The target, a TNase-like domain-containing protein from a viral metagenome: MYLLYFCFSIFVAEVLCRPRYFRPPKYLDTIKYDDCARFIPEIRYAKVVKVYDGDTITVACKYPIRGKQLYRFSVRLAGIDAPELNSNNSNERIHANVSRTNLQGLIFNETVSLENVRIEKYGRLLADVYFHDLHVNAWLLDNEYAIPYYGGKKQKIDYE

The starting design, an 86-residue minibinder: MRLNPGFSREDALRALRELEEFARENGFDIPEIRRFIREVREGLRRARDFEEFRRALYRAKASLYGRGLPKEFRARMNAFVVSIFQ

Backbone model:
């Protein structure tokens, strides 16, 4: 019984006295906001693995450039706004389906290039998307699958 | 070939002929639209699966200048596209 209490006490002390280990690197202590660049991943080519709607896609590639791990990146197409799939307006939902279907038909499961990549206010990548020589952002505008948008309050559009 | 569970090659060719007739009946059978329809028809006849057809369709469609087309044709073309992919 004496030896059993000793062994139990040692085991309990080890389990209960193992606080969460917190030894962060000291360089973190000196970081200031203005010393930091905004992180923008260097992505040139990626596969379109999902089309969420007429202006938002998910792409996949190995990252960083010589890395071996595949990552998904949410990408918003710069300079455009597509109709909302879940709008209360039934005409808007019809147009949203047209826009999404055509974008998916053009680039789903295809390789695209990204240009002018940046981070938008919701944390997605914001980019110009190219399929071969076709500027996809411009193609959506040309077909009236989207309207011009550069930030701020979204326009309310009467859909026919 | 099967395009999708509810839409055969024959259904797609019929829908394309309806689009072609719509264009002719409404005076929209301009060279760009005739080329598009011809290329899509050829793609439907050659494609061995849905992905080959999709690529042929969107290769033809990607070269159309949308704002240069009549709005009624664009609406009917979009209905054609949606019917194939739904």
């Amino acid at each position: 019984m004496y030896l059993l209490y000793f062994c139990f006490s040692i085991f309990v002390a080890e389990v209960l006295c193992r606080p969460r280990y917190f030894r962060p690197p000291k360089y973190l202590d000196t970081i200031k906001y203005d010393d930091c660049a905004r992180f923008i991943p260097e992505i040139r080519y990626a596969k379109v693995v999902k089309v969420y709607d007429g202006d938002t896609i998910t792409v996949a590639c190995k990252y960083p450039i010589r890395g071996k791990q595949l990552y998904r990146f949410s990408v918003r197409l710069a300079g455009i706004d597509a109709p909302e799939l879940n709008s209360n307006n039934s005409n808007e939902r019809i147009h949203a389906n047209v826009s999404r279907t055509n974008l998916q038909g053009l680039i789903f499961n295809e390789t695209v290039s990204l240009e002018n990549v940046r981070i938008e206010k919701y944390g997605r990548l914001l980019a110009d998307v190219y399929f071969h020589d076709l500027h996809v952002n411009a193609w959506l505008l040309d077909n009236e699958y989207a309207i011009p948008y550069y930030g701020g309050k979204k326009q309310k559009i009467d859909y026919e | 070939m099967r395009l999708n569970p509810g839409f055969s090659r024959e259904d797609a060719l019929r829908a394309l002929r309806e689009l072609e007739e719509f264009a002719r009946e409404n005076g929209f059978d301009i060279p760009e639209i005739r080329r598009f329809i011809r290329e899509v028809r050829e793609g439907l006849r050659r494609a061995r699966d849905f992905e080959e057809f999709r690529r042929a369709l969107y290769r033809a469609k990607a070269s159309l200048y949308g704002r240069g087309l009549p709005k009624e044709f664009r609406a009917r073309m979009n209905a054609f596209v949606v019917s194939i992919f739904q």

The site was a mostly helical patch of the target. One stretch of helix supplied V98, T101, N102, G105 and L106, and another supplied W139 and D142. At the edges lay E110, on a strand, and E144 and Y145, in a loop.

The binder covered this patch with its third and fourth helices and the loop between them. Helix 3 presented R54, R55, Y58 and K61, the loop brought Y65, G66 and R67 up to the target's D142, and helix 4 contributed R74, N78, V82 and F85. All structures and outcomes here were computed by a prediction model, and none was measured at the bench. Each variant was built on the best design so far, the incumbent, and compared with it.

R54Y/Y65N was far inferior to the starting design by the score. The binder's R54 had formed a salt bridge with the target's E110 and a hydrogen bond to the backbone of G105, while Y65 had rested against D142. Tyrosine lacks arginine's charge, and asparagine offers much less surface than an aromatic ring. The model could no longer place the binder reliably, and either mutation might have been responsible.

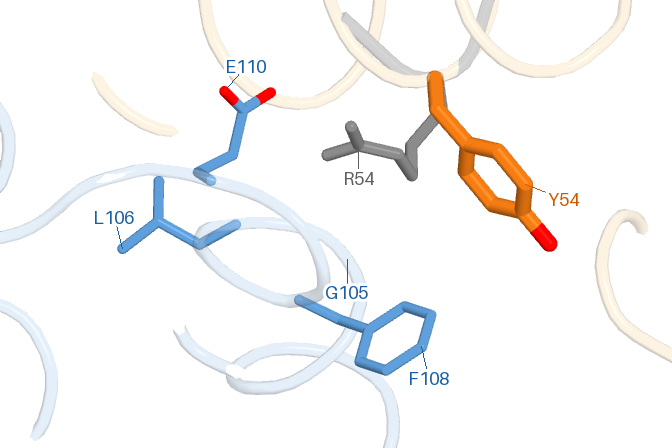
R54Y laid onto the incumbent's pose, with the old side chain in gray, the new one in orange and the target's G105, L106, F108 and E110 in blue. Only one of the repeated predictions is pictured each time, with dashes for its possible hydrogen bonds; the text follows the consensus of the predictions, so the two can differ.

G66A/Q86M was predicted to bind far worse and gave no dependable complex. G66, in the binder's loop, had made a backbone hydrogen bond to the target's D142, whereas the terminal Q86 had only grazed N97 and T101. Glycine can adopt backbone angles that are costly for other residues, which made G66A the likelier suspect, although the pair did not separate the two effects.

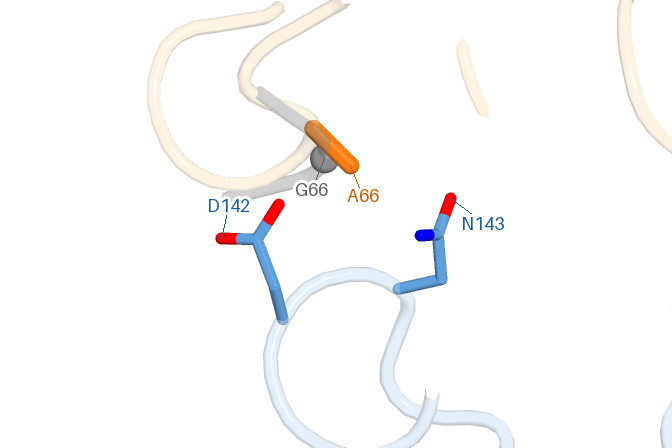
G66A beside the target's D142 and N143.

R54F/R74K was predicted to be very damaging, leaving the binder's position uncertain. Both arginines had paired with target glutamates, R54 with E110 and R74 with E144. Phenylalanine cannot form a salt bridge, and lysine keeps the charge with a shorter reach. Interactions at opposite edges of the site were thus altered together, and the blame could not be divided.

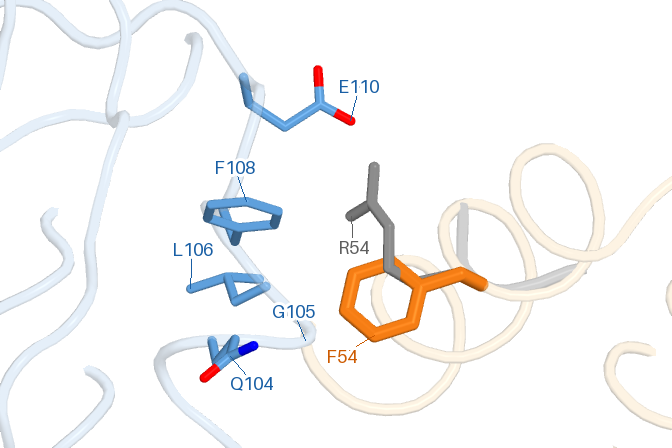
R54F laid onto the incumbent's pose, near the target's G105, F108 and E110.

R54K, on its own, was far inferior by the score, with no trustworthy pose. Positive charge was evidently not enough at this spot on helix 3. Arginine's broad, flat guanidinium group can donate hydrogen bonds in several directions, and it had engaged both the target's E110 and the backbone of G105. Lysine's single amino group probably could not serve both.

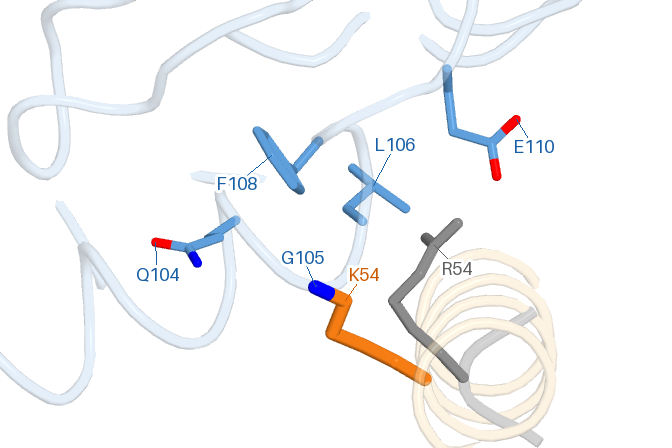
R54K with the target's G105, F108 and E110.

With Y58A, predicted binding became much worse and the model failed to settle on a complex. Y58 had occupied the middle of the interface, lying against the target's N102, G105, L106 and W139 and hydrogen bonding to N102. A glycine in a helix leaves a shallow surface that a ring can cover, and alanine presumably left it bare.

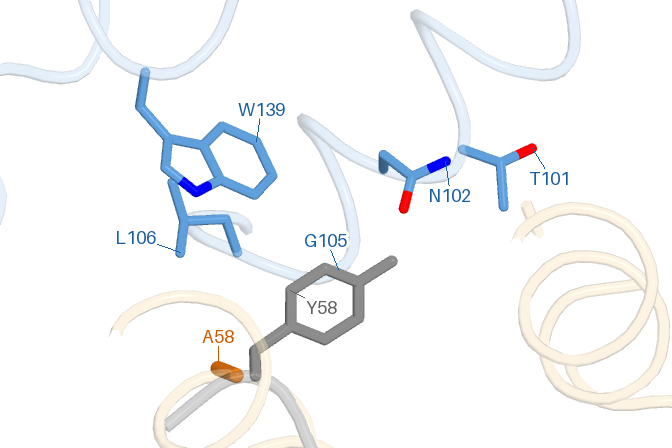
Y58A laid onto the incumbent's pose, facing the target's N102, G105, L106 and W139.

R54Q was also predicted to be highly damaging, and no clear binding mode emerged. Glutamine can donate hydrogen bonds, but it is neutral and shorter than arginine, so it had no way to keep the salt bridge to the target's E110. Together with the lysine result, this suggested that the position needed arginine's charge and shape at once.

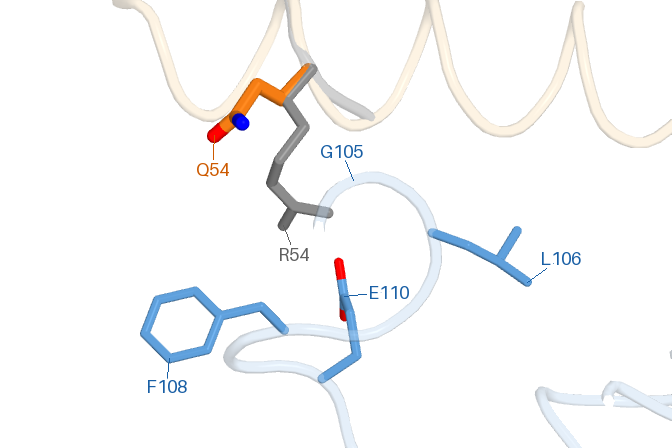
R54Q laid onto the incumbent's pose, near the target's G105 and E110.

V82S fell far below the incumbent by the score. On helix 4, the binder's valine had packed against the target's V98 and T101, a small patch rich in methyl groups. Serine is smaller and polar, and the loss of this hydrophobic contact was a plausible reason why the variant could not be docked with confidence.

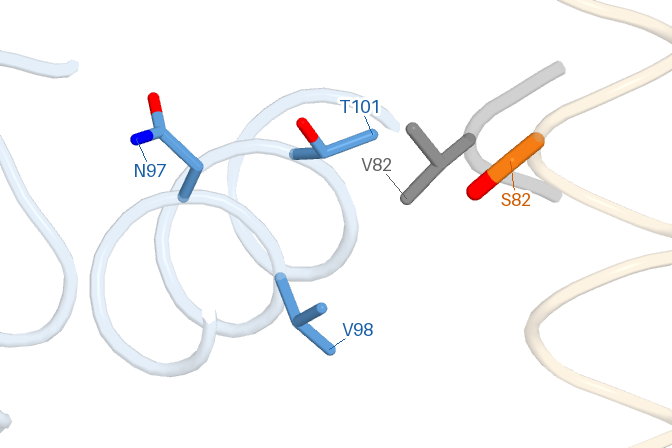
V82S opposite the target's N97, V98 and T101.

R55Q was predicted to bind worse. The binder's R55 had shared the target's E110 with R54, and glutamine reduced that salt bridge to a glancing contact. The binder's own E51 also ended up close to E110, bringing like charges together. R55 may therefore have both attracted the target's glutamate and offset an acidic neighbor, though its loss was milder than that of R54.

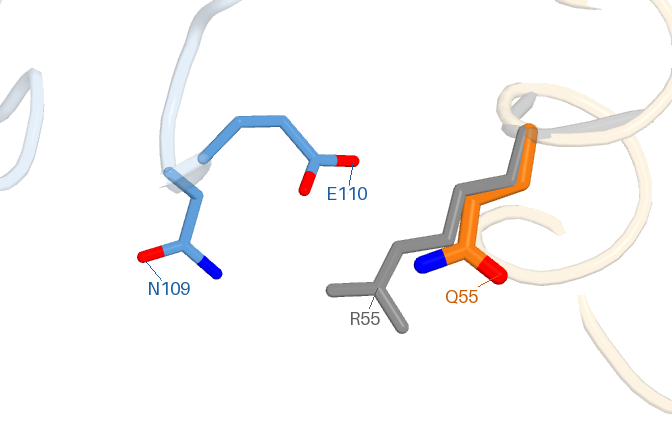
R55Q next to the target's N109 and E110.

F85Y was predicted to be severely damaging. F85, near the end of helix 4, had packed on the target's T101, and the mutation added only a hydroxyl to the ring. That group may have been crowded or left without a partner, but with no reliable structure for the variant, the contacts did not explain so large an effect.

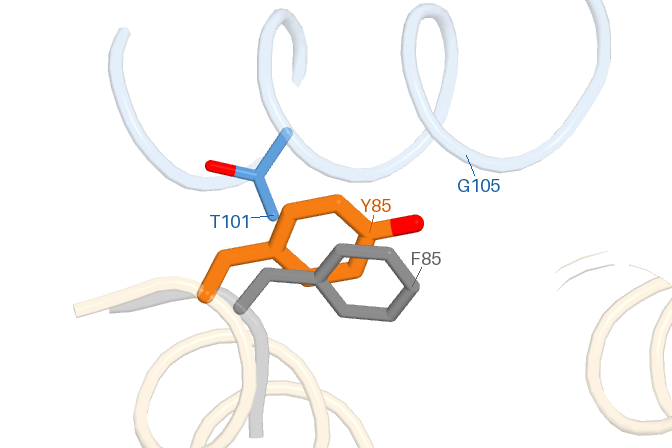
F85Y with the target's T101 and G105.

G66R was far inferior by the score and yielded no credible pose. A positive side chain might seem a good match for the target's D142, but the existing hydrogen bond came from the binder's backbone. As both variants that replaced G66 fared badly, the loop probably relied on glycine's flexibility or small size to make that approach.

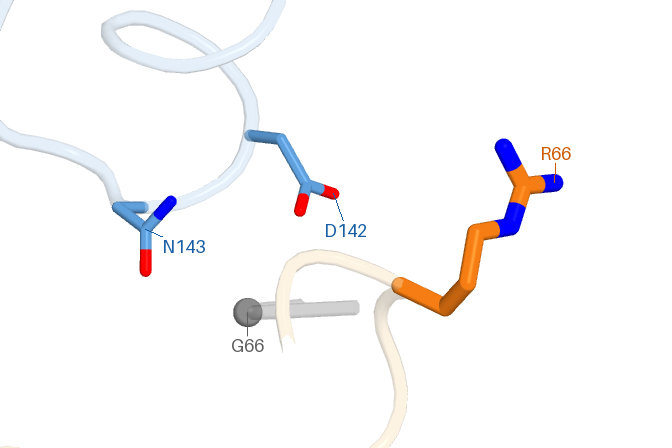
G66R laid onto the incumbent's pose, near the target's D142 and N143.

For Y58W, the prediction was much worse binding, without a well-defined complex. Tryptophan kept the position aromatic, but its fused rings are wider than tyrosine's single ring. The space bounded by the target's N102, G105, L106 and W139 apparently did not suit the extra bulk.

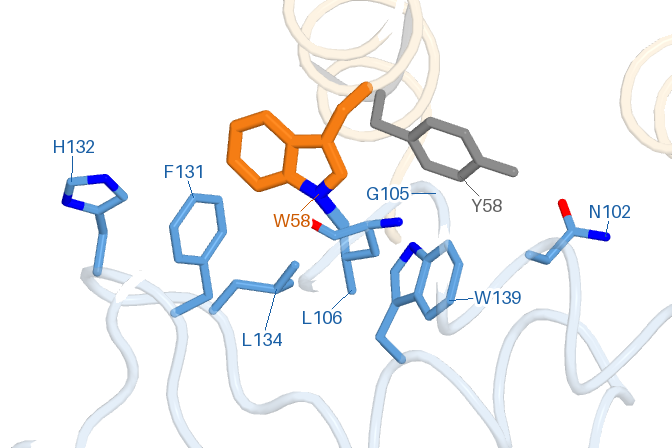
Y58W among the target's N102, G105, L106, L134 and W139.

Y58L was likewise predicted to be very damaging, and the binder's placement was again unresolved. Leucine is hydrophobic, but it is branched and shorter than tyrosine. It probably could not reproduce the flat face that had stretched across the target's G105 toward W139, so hydrophobicity alone seemed insufficient.

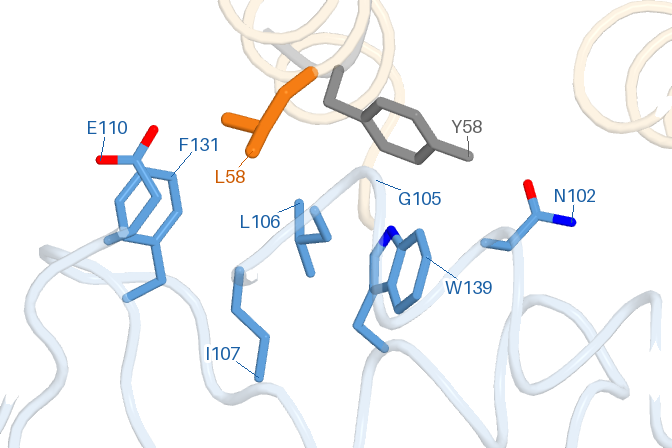
Y58L facing the target's N102, G105, L106 and W139.

N78D was far superior by the score and became the incumbent. On helix 4, the binder's asparagine had packed against the target's V98 and Y145 and hydrogen bonded to N102 and Y145. Aspartate did the same, so the contacts alone did not account for the gain. One possibility is that a charged carboxylate accepted stronger hydrogen bonds from the amide of N102 and the hydroxyl of Y145, while keeping nearly the same shape.

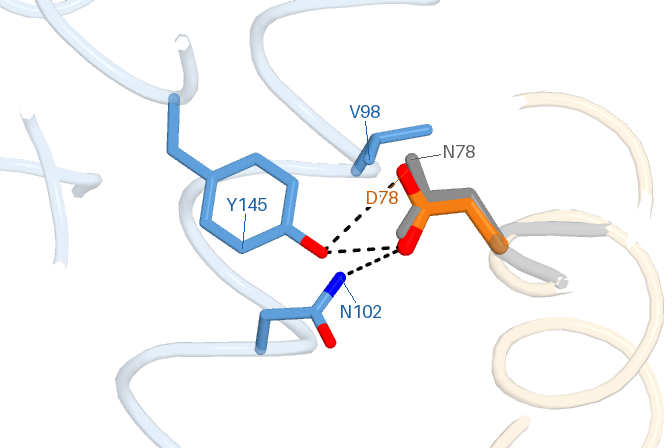
N78D with the target's V98, N102 and Y145.

Y58Q, made with D78 in place, was predicted to bind far worse, and the model lost confidence in the complex. Glutamine could in principle hydrogen bond to the target's N102, as tyrosine had, but it has no ring to lay against G105, L106 and W139. Polar character did not appear to make up for that packing.

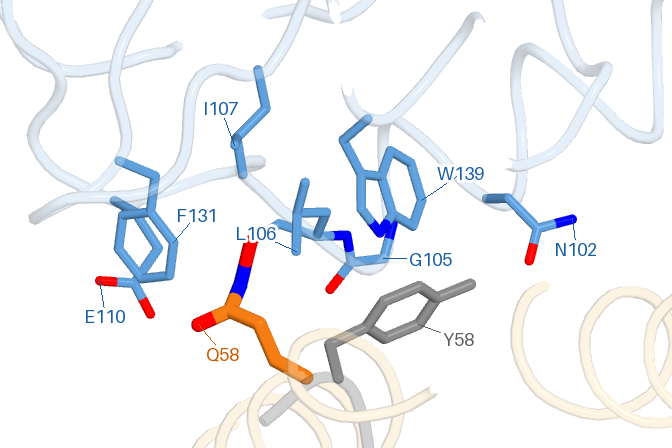
Y58Q near the target's N102, G105, L106 and W139.

Y58F/A75E was predicted to be advantageous and took over as the incumbent, retaining D78. F58 kept the packing on the target's N102, G105, L106 and W139 while giving up the hydrogen bond to N102. A hydrogen bond from the binder's Q86 to T101 also disappeared. E75, like the alanine before it on helix 4, had no lasting contact with the target. Neither mutation could be credited separately, but the tyrosine hydroxyl was dispensable in this setting, and the series at position 58 pointed to a six-membered aromatic ring as the important feature.

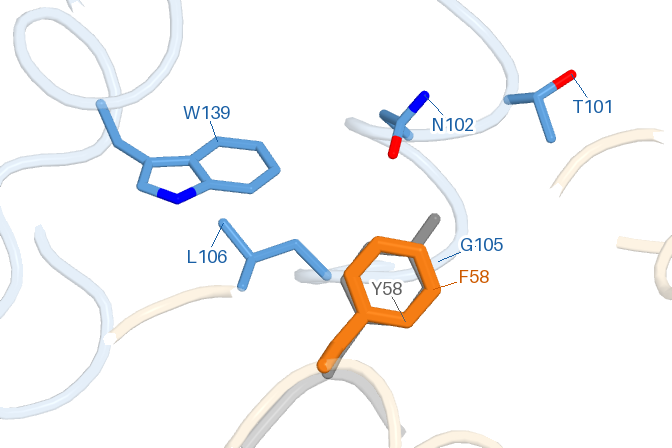
Y58F against the target's N102, G105, L106 and W139.

V82T was predicted to be tolerated, scoring about level with the incumbent, and was not carried forward. Valine's packing on the target's V98 dwindled to a light touch, and the binder's D78 lost its hydrogen bond to N102. Threonine keeps valine's branched shape and a methyl group, which may be why it did better than serine, although serine had been tried in the starting design.

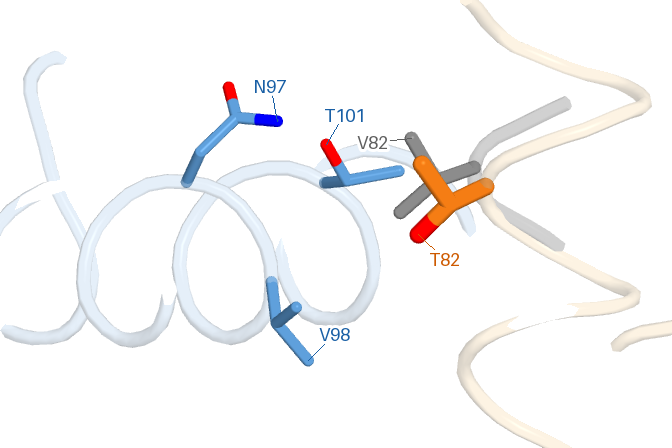
V82T opposite the target's N97, V98 and T101.

K61H was predicted to bind better and became the new incumbent. On helix 3, the binder's lysine had packed on the target's W139 and hydrogen bonded to Y145. Histidine preserved both interactions, added a hydrogen bond to N102 and packed on Y145 as well. Elsewhere, the binder's R74 gained a hydrogen bond to the backbone of N143. A compact ring that can both donate and accept hydrogen bonds seemed well suited to this mix of aromatic and polar neighbors.

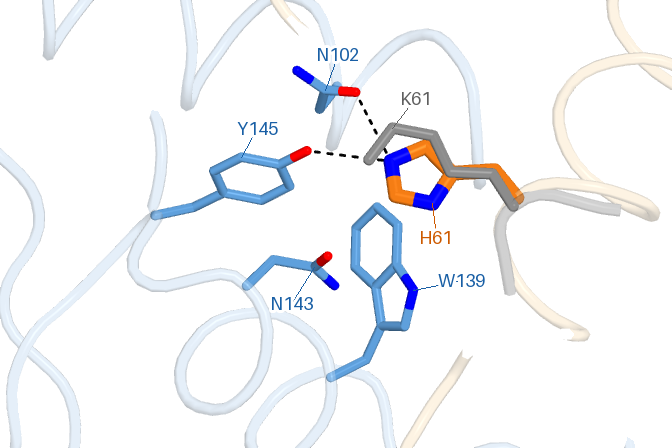
K61H among the target's N102, W139, N143 and Y145.

K71I was inferior by the score and was dropped. The binder's K71, on helix 4, had only brushed the target's E144, and isoleucine made no steady contact at all. The binder's R67 gained packing and a backbone hydrogen bond with D142, but F58 lost contact with W139, and Y65 with L134 and A138. Removing a positive charge near an acidic edge may have shifted the binder slightly, at the expense of its hydrophobic packing.

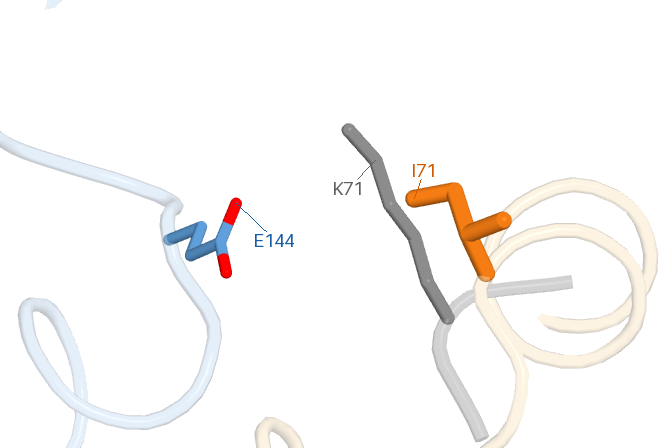
K71I near the target's E144.

The best design overall was Y58F/K61H/A75E/N78D, which had a confidently modelled interface and was far superior to the start by the score.

Its sequence: MRLNPGFSREDALRALRELEEFARENGFDIPEIRRFIREVREGLRRARDFEEFRRALFRAHASLYGRGLPKEFRERMDAFVVSIFQ

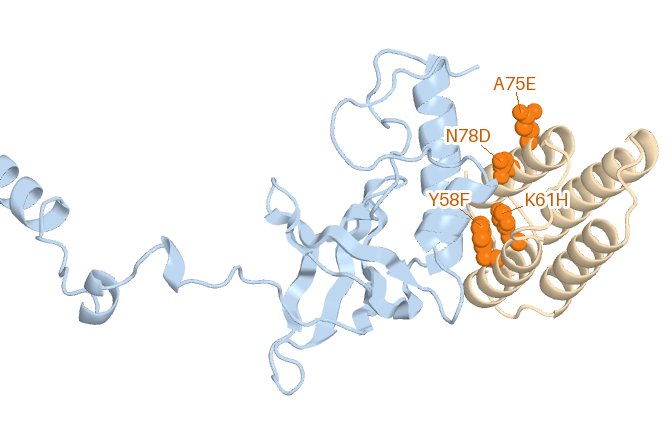
The final complex, with the target in pale blue, the binder in pale orange and the side chains that differ from the start as orange spheres.

At the center of this site, the predictions favored a six-membered aromatic ring at binder position 58, covering the target's N102, G105, L106 and W139. Beside it they favored compact hydrogen-bonding side chains: histidine at 61, reaching N102 and Y145, and aspartate at 78, bonded to Y145. Further along helix 4, they preferred a small branched residue at 82, valine or threonine, against V98, and phenylalanine at 85 against T101 and G105.

Around the acidic rim, the predictions favored arginines at binder positions 54 and 55 for the target's E110, with 54 also reaching the backbone of G105. They supported keeping glycine at 66 for the approach to D142, and lysine at 71 near E144. The binder's R74 paired with E144, and Y65 covered L134, A138, W139 and D142, though neither was tested alone.

The changes to avoid, by these predictions, were replacing R54, even with lysine; putting a non-aromatic residue or tryptophan at 58; giving position 66 a side chain; shrinking V82 to serine; adding a hydroxyl to F85; and removing the positive charge at 55 or 71.